Student: A glutamate on one of the target's helices is touched by both chains of this antibody Fv. The target is a winged helix-turn-helix domain-containing protein from Streptosporangiaceae: MSVGLDYDETRPKWRQVYAHVKERIRSGELPPRSKVSEHRLVAEYGVVRDTVRKALRALREDGYVYTEHGIGSFVAEENAWPDD

The starting Fv is: VH: EVQLQESGPSLVKPSQTLSLTCSVTGDSITKGLWSWIRKFPGNKLEYMGYILEGGMTYYHPSLKSRISITRDTSKNQYYLQLNSVTTEDTATYYCASGSKRVWGAGTTVTVSS VL: DIVLTQSPATLSVTPGDSVSLSCRASQSIEIRFHWYQQKSHESPRLLIKYATTLESGIPSRFSGSGSGTDFTLSINSVETEDFGMYFCQQVNLPSTTFGGGTKLEIK

Folding the sequences together gives this model.
């Protein structure tokens, strides 16, 4: 299901995807320990896989997502999220 | 600790524009999701829309033709404009951080002749 | 489109009673669900996040249960400070919605 974002074409799409996914996490729409799928995000955001991979990398680096190799990526517990 | 405070007129005449300010302390509005919510007489809550990191906005479809949410990051404030109000827009208006799930205390706006 | 139906609309109790408040969703929302309290003249306060997780600083007499479509807020031994309005919220940006509220009042 598409999230219906109007992308700002003067700014990188991956940053906009990052910001939107981050807020879905912080709001509880994507609860801790729920699975985060590249394929689903590609479909939801209507962007190419590389864009989603850049956004997910940033989410992981910031502590919102963790990856279990061979299993997948998941929303981190709230205590791992940055304060800002 | 993040705090939000609404300010603006308590009385607006029909057909005028309702303008409200949310002043935020304890956090920067350059990040996160900053929303407006209103509570009608009878306690029904309506999620009006938001402005998020990077300046993107989203508006409830029922309000899309007359709502605007903007921000001034240098003042750490964000704003609600609601055009062409009617008595049905009488409500208590709240600003809220979606990221922190914290609300302001609300400001009551009456739309009346 | 997701409608949250809270019941009862009003619940009259004596301090010390234990109570349960119900919120039902029109379709499954898993645990994308929060409970708020709003006392007179105050901002809403988050009580329970993700249906069951107690927010930091909230007394342990509050608890949440349920997932999917049926959610319950329980207050074990109501205190006088607990009277006020209780709202449920489902989260799905930007279409988040709220229940109609339950007023907890003194009998």
């Amino acid at each position: 299901m598409s999230v219906g974002l109007d992308y700002d074409e003067t700014r990188p799409k991956w940053r906009q995807v990052y910001a939107h996914v981050k807020e879905r996490i912080r709001s509880g729409e994507l609860p801790p320990r729920s699975k985060v799928s590249e394929h689903r995000l590609v479909a939801e955001y209507g962007v190419v896989r590389d864009t989603v991979r850049k956004a997910l990398r940033a989410l992981r680096e910031d502590g919102y997502v963790y990856t279990e190799h061979g299993i997948g990526s998941f929303v981190a517990e709230e205590n791992a999220w940055p304060d800002d | 600790e993040v705090q939000l405070q609404e300010s603006g007129p308590s009385l607006v005449k029909p057909s005028q524009t309702l303008s409200l300010t949310c002043s935020v302390t304890g956090d920067s509005i350059t990040k996160g999701l900053w929303s407006w919510i209103r509570k009608f007489p009878g306690n029904k809550l309506e999620y009006m829309g938001y402005i998020l990191e990077g300046g993107m906005t989203y508006y409830h479809p029922s309000l899309k033709s007359r709502i605007s949410i903007t921000r001034d990051t240098s003042k750490n404030q964000y704003y609600l404009q609601l055009n062409s109000v009617t008595t049905e827009d009488t409500a208590t208006y709240y600003c809220a951080s979606g990221s922190k799930r914290v609300w302001g205390a609300g400001t009551t706006v009456t739309v009346s002749s | 489109d997701i409608v949250l139906t809270q019941s009862p609309a009003t619940l009259s109790v004596t301090p010390g009673d234990s109570v349960s408040l119900s919120c039902r969703a029109s379709q499954s929302i898993e645990i994308r669900f929060h409970w708020y309290q709003q006392k007179s003249h105050e901002s809403p306060r988050l009580l329970i996040k993700y249906a069951t997780t107690l927010e930091s600083g909230i007394p342990s007499r509050f608890s949440g249960s349920g997932s999917g479509t049926d959610f319950t807020l329980s207050i074990n031994s109501v205190e006088t400070e607990d009277f006020g309005m209780y709202f449920c919220q489902q989260v799905n940006l930007p279409s988040t919605t709220f229940g109609g509220g339950t007023k907890l009042e003194i009998k």

Tutor: That is E23. Target residues go unprefixed, while H: and L: mark the binder's heavy and light chains, each numbered sequentially. Every structure and outcome here is computed, with no assay behind it. We compare each mutant with the template, the best design so far.

Student: Does H:G98Q make the binder bind better?

Tutor: No, predicted binding stays about the same. Like glycine, glutamine at this CDR-H3 position only grazes R26 and S27.

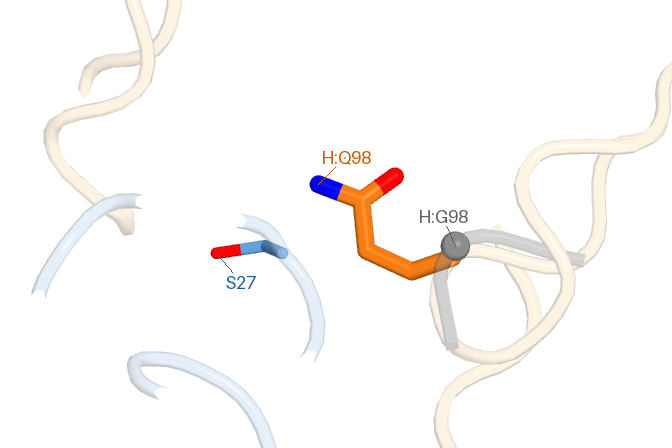
H:G98Q near S27, with the old side chain gray, the new one orange and target residues blue. The close-ups each come from a single predicted structure, whose polar contacts are dashed; only those that persist from model to model count as bonds in the text.

Student: What is your estimate for H:L52Y?

Tutor: It weakens binding, by this estimate. The CDR-H2 leucine rests against A19 and E23. With tyrosine there is no reliable pose, perhaps because the ring is too bulky against the helix.

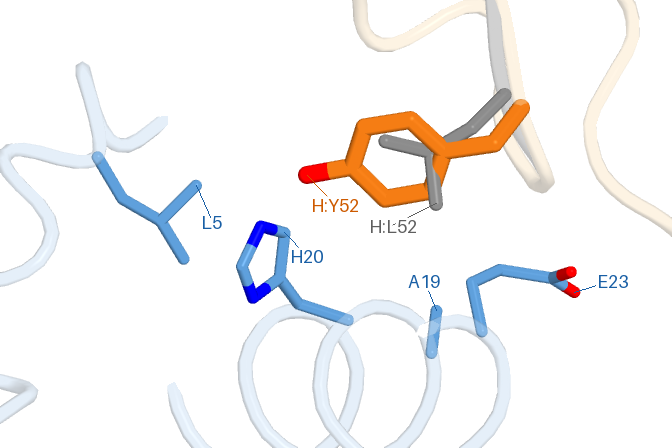
H:L52Y with L5, A19, H20 and E23.

Student: Which way does affinity move with L:F33L?

Tutor: Downward, in the prediction. This CDR-L1 phenylalanine has no stable target contact, so contacts don't explain why the mutant's pose becomes uncertain.

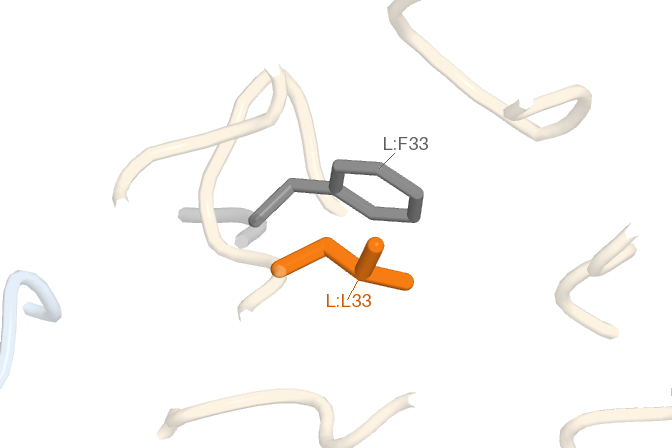
L:F33L, with no target residue close enough to draw.

Student: Does H:G32N/H:L52P/L:K49Y help?

Tutor: No, it is predicted to bind worse, with no dependable pose. H:G32 only brushes E23, but the mutant also replaces the leucine against the helix and the framework lysine that forms a salt bridge with E78. We can't single out a cause.

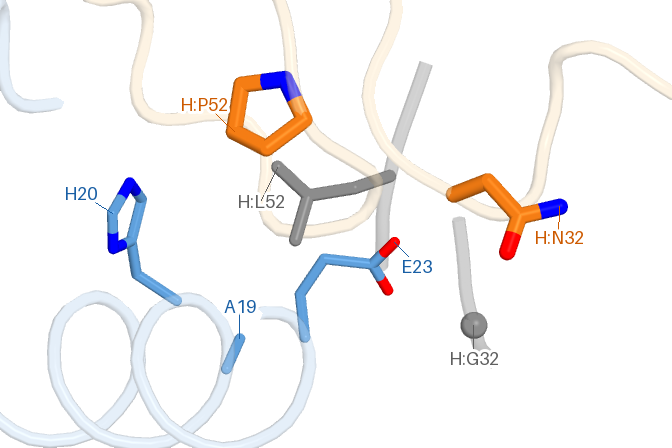
H:L52P and H:G32N with A19, H20 and E23.

Student: Would H:E53F strengthen, weaken or preserve binding?

Tutor: Weaken it, by this estimate, and the pose is uncertain. The CDR-H2 glutamate touches A19 and pairs with K22. Phenylalanine cannot offer that charge, which may be the cost.

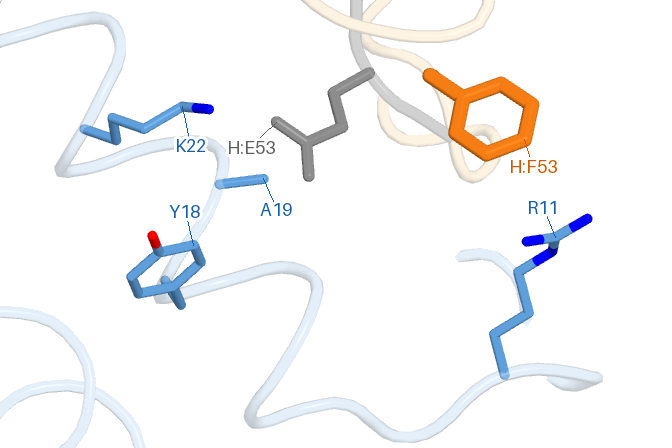
H:E53F with R11, Y18, A19 and K22.

Student: Where does H:L33Y take affinity?

Tutor: Predicted affinity stays put. Tyrosine in CDR-H1 keeps the leucine's contact with E23 and also reaches S27, to no evident benefit.

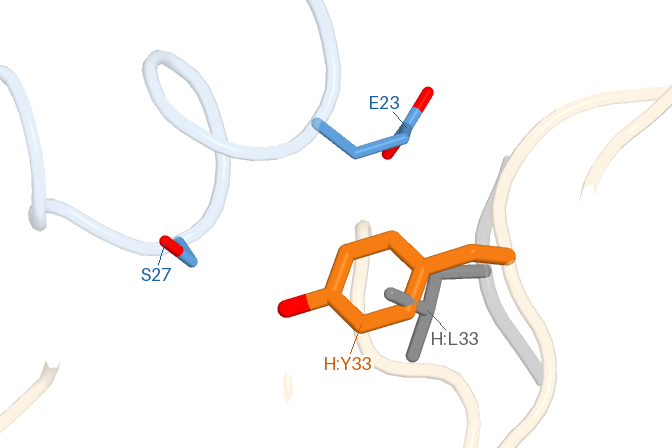
H:L33Y with E23 and S27.

Student: Is H:E53V/H:S99Q/L:V91Y any better?

Tutor: No, predicted binding falls, without a trustworthy pose. In the template, H:E53 pairs with K22, H:S99 hydrogen-bonds to E23, and L:V91 lies against G28. Disturbing any of these could be responsible.

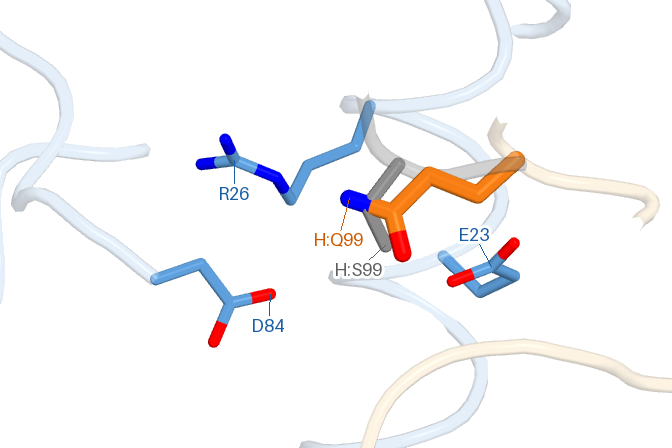
H:S99Q with E23, R26 and D84.

Student: How would you judge H:R101E?

Tutor: It preserves binding, by this estimate. The CDR-H3 arginine bonds to the R26 backbone and pairs with E78, whereas glutamate holds no lasting contact. H:S99 also loses its bond to E23. New contacts may compensate: H:M56 reaches Y7 and H20, and H:T57 makes a backbone hydrogen bond with D6.

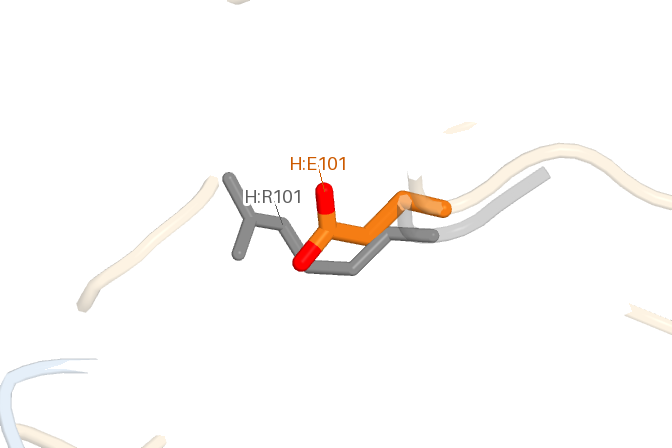
H:R101E, with the old binder overlaid on the new pose and no target residue close enough to draw.

Student: Which direction does L:V91P move affinity?

Tutor: Sharply upward, in the prediction, so this becomes the template. Valine in CDR-L3 touches G28. Proline keeps that, nestles against S27 and hydrogen-bonds to it through its backbone, while H:S99 gains a backbone bond to R26. The ring may hold the loop in a shape suited to the end of the helix.

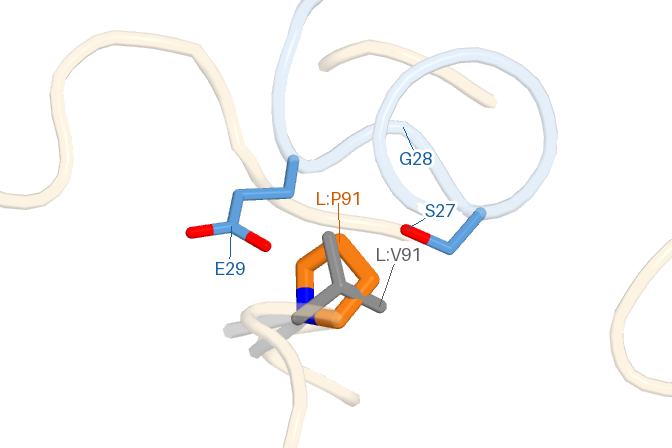
L:V91P with S27, G28 and E29.

Student: Does L:L93I improve binding?

Tutor: Yes, predicted binding goes up, and we carry it forward. Both CDR-L3 residues lie against E23, R24 and S27, with a backbone bond to E29. Elsewhere, L:R32 loses its bond to the E29 backbone, and a like-charge encounter between L:E55 and E78 gives way to one between H:D27 and D84. Isoleucine may simply fit better, but the contacts don't settle it.

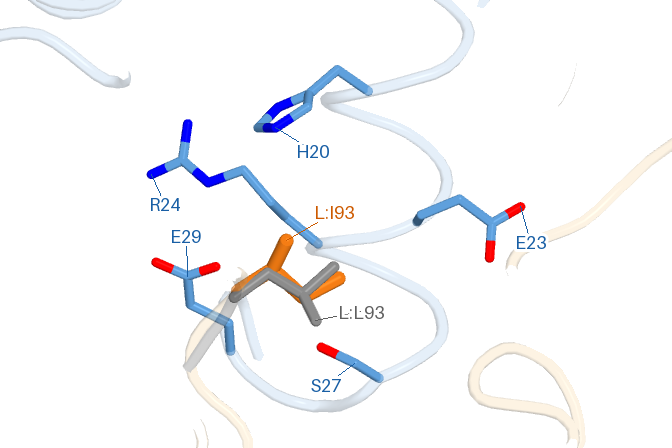
L:L93I with H20, E23, R24, S27 and E29.

Student: Your estimate for L:Y50F?

Tutor: Weaker predicted binding. The CDR-L2 ring still covers G28, P31 and P32, but without its hydroxyl it loses the hydrogen bond and contact with E78. That polar link apparently matters.

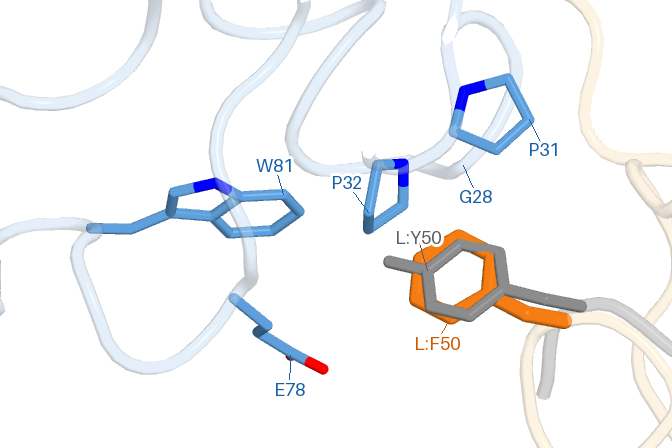
L:Y50F with G28, P31, P32, E78 and W81.

Student: Which way with H:L52T?

Tutor: Steeply downward, as modelled. Leucine in this template sits against H20 and E23, while the shorter threonine scarcely reaches E23. H:S99 also loses its backbone bond to R26. Together with the tyrosine mutant, this suggests a spot for a medium-sized hydrophobic side chain.

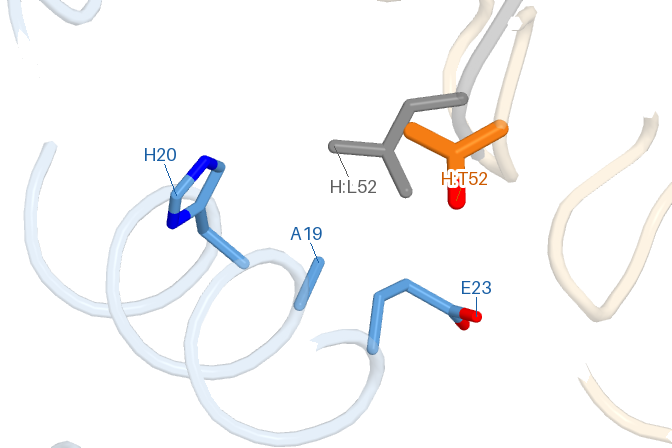
H:L52T with A19, H20 and E23.

Student: Does L:I93N bind better?

Tutor: No, it is predicted to bind far worse. Asparagine keeps R24 and the backbone bond to E29 but lets go of E23 and S27. The backbone bonds from L:P91 and H:S99 also disappear. A small polar group probably covers this helix face poorly.

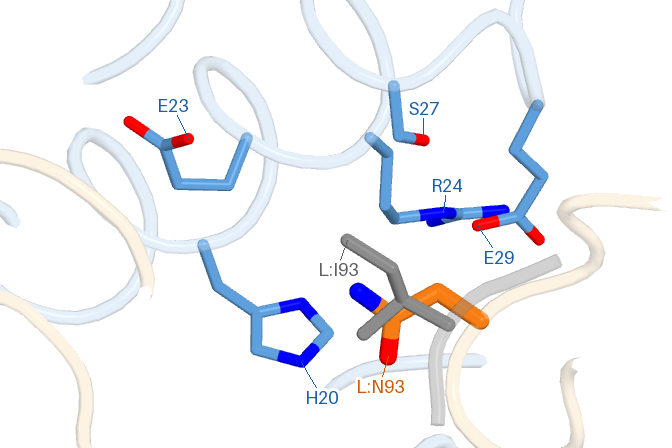
L:I93N with H20, E23, R24, S27 and E29.

Student: And your estimate for L:I93H?

Tutor: It weakens predicted binding. Histidine retains only the backbone bond to E29, and L:P91 again loses its bond to S27. Since leucine, isoleucine, asparagine and histidine all bond to E29, side-chain fit is probably what separates them.

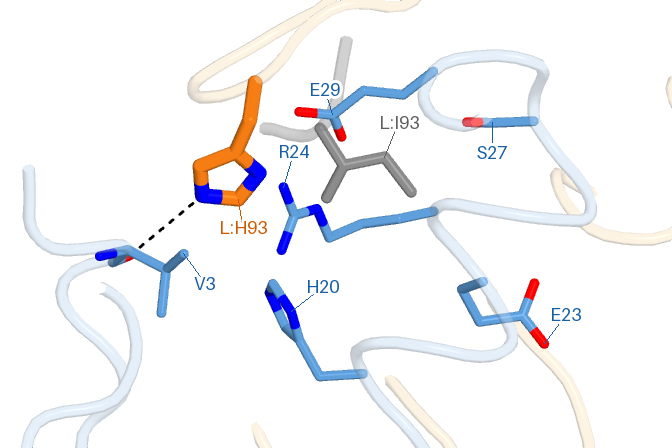
L:I93H with V3, H20, E23, R24, S27 and E29.

Student: Where does affinity go with L:R32N?

Tutor: Far downward, in the prediction, leaving no credible pose. The CDR-L1 arginine lies along E29 and P31. Asparagine plausibly lacks the reach, and it gives up a positive charge near that glutamate.

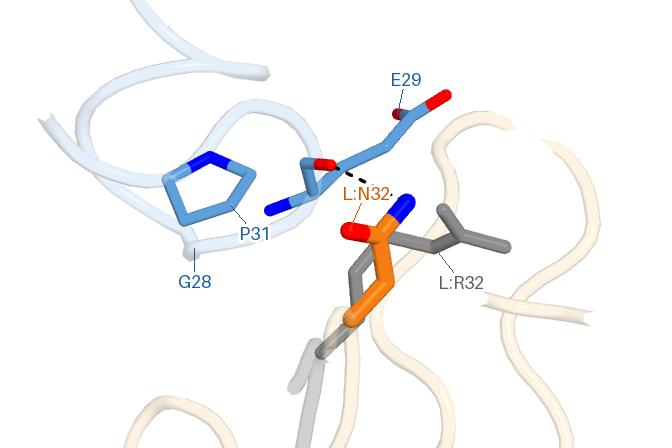
L:R32N with G28, E29 and P31.

Student: Does H:M56L/H:G98F/L:P94S help?

Tutor: Yes, predicted binding rises, making this the template. H:L56 touches L5 and Q16 as methionine does, H:F98 only skims R26 and S27, and CDR-L3 position 94 has no stable contact either way. The contact changes lie elsewhere. H:K100 bonds to the D84 backbone, L:I93 reaches H20, and H:L52 leaves E23. Like-charge encounters of H:D27 with D84 and H:E53 with E23 also vanish. No single replacement can take the credit.

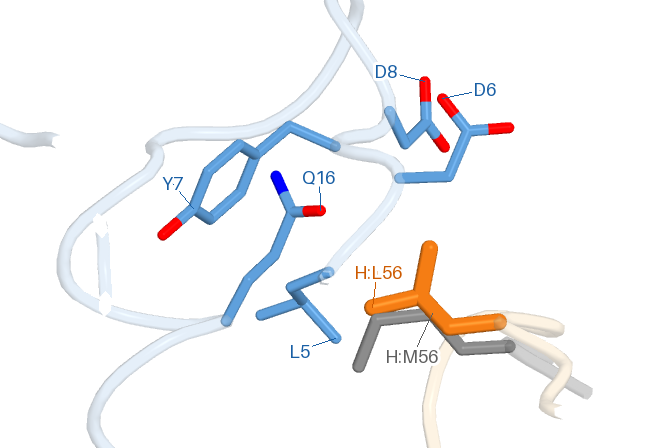
H:M56L with L5, D6, Y7, D8 and Q16.

Student: Would H:L33F strengthen, weaken or preserve binding?

Tutor: Weaken it, by this estimate. Phenylalanine touches E23 as leucine does. H:L56 loses Q16, though H:L52 regains E23 and H:K100 pairs with D84, so the contacts give no clear reason. Tyrosine is neutral here on the starting template, so ring size alone is a doubtful explanation.

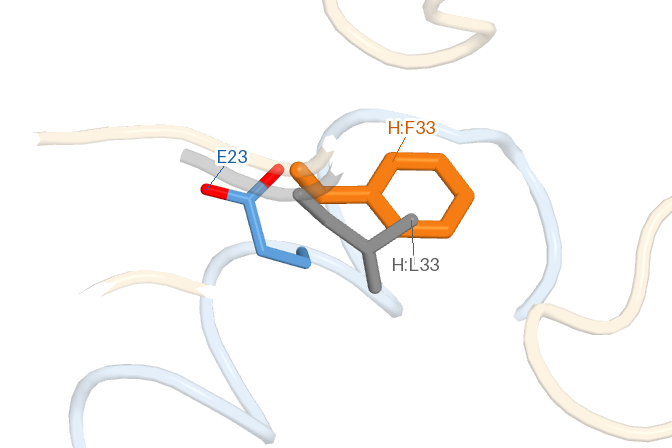
H:L33F with E23.

Student: Which design is best overall?

Tutor: The one carrying H:M56L/H:G98F/L:V91P/L:L93I/L:P94S. It is predicted to bind far better than the start, with a confidently modelled interface: VH: EVQLQESGPSLVKPSQTLSLTCSVTGDSITKGLWSWIRKFPGNKLEYMGYILEGGLTYYHPSLKSRISITRDTSKNQYYLQLNSVTTEDTATYYCASFSKRVWGAGTTVTVSS VL: DIVLTQSPATLSVTPGDSVSLSCRASQSIEIRFHWYQQKSHESPRLLIKYATTLESGIPSRFSGSGSGTDFTLSINSVETEDFGMYFCQQPNISSTTFGGGTKLEIK

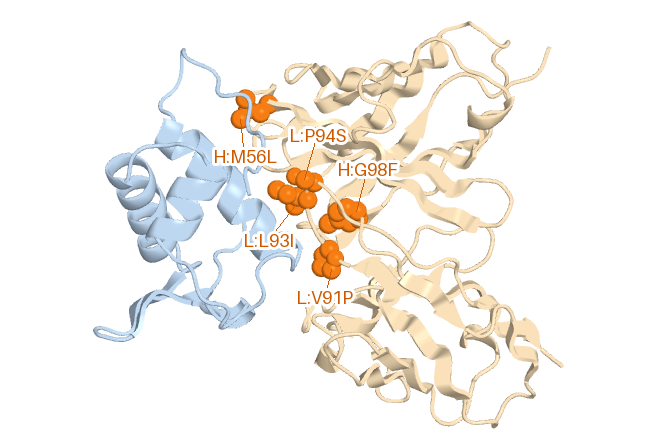
The final complex, with the target pale blue, the binder pale orange and side chains that differ from the start as orange spheres.

Student: So what does this target want from a binder?

Tutor: The predictions favor aliphatic side chains against the helix face from A19 to S27: leucine at H:52 and isoleucine at L:93. Where that helix ends, they favor proline at L:91. The following loop suits a long arginine at L:32, by E29 and P31, and tyrosine at L:50, whose ring covers P31 and P32 while its hydroxyl reaches E78. Glutamate at H:53 and phenylalanine at L:33 also look worth keeping, whereas H:98 and H:101 seem more tolerant.

They disfavor threonine or tyrosine at H:52, polar side chains at L:93, a shortened L:32 and loss of the L:Y50 hydroxyl. An aromatic ring at H:33 brings no predicted gain.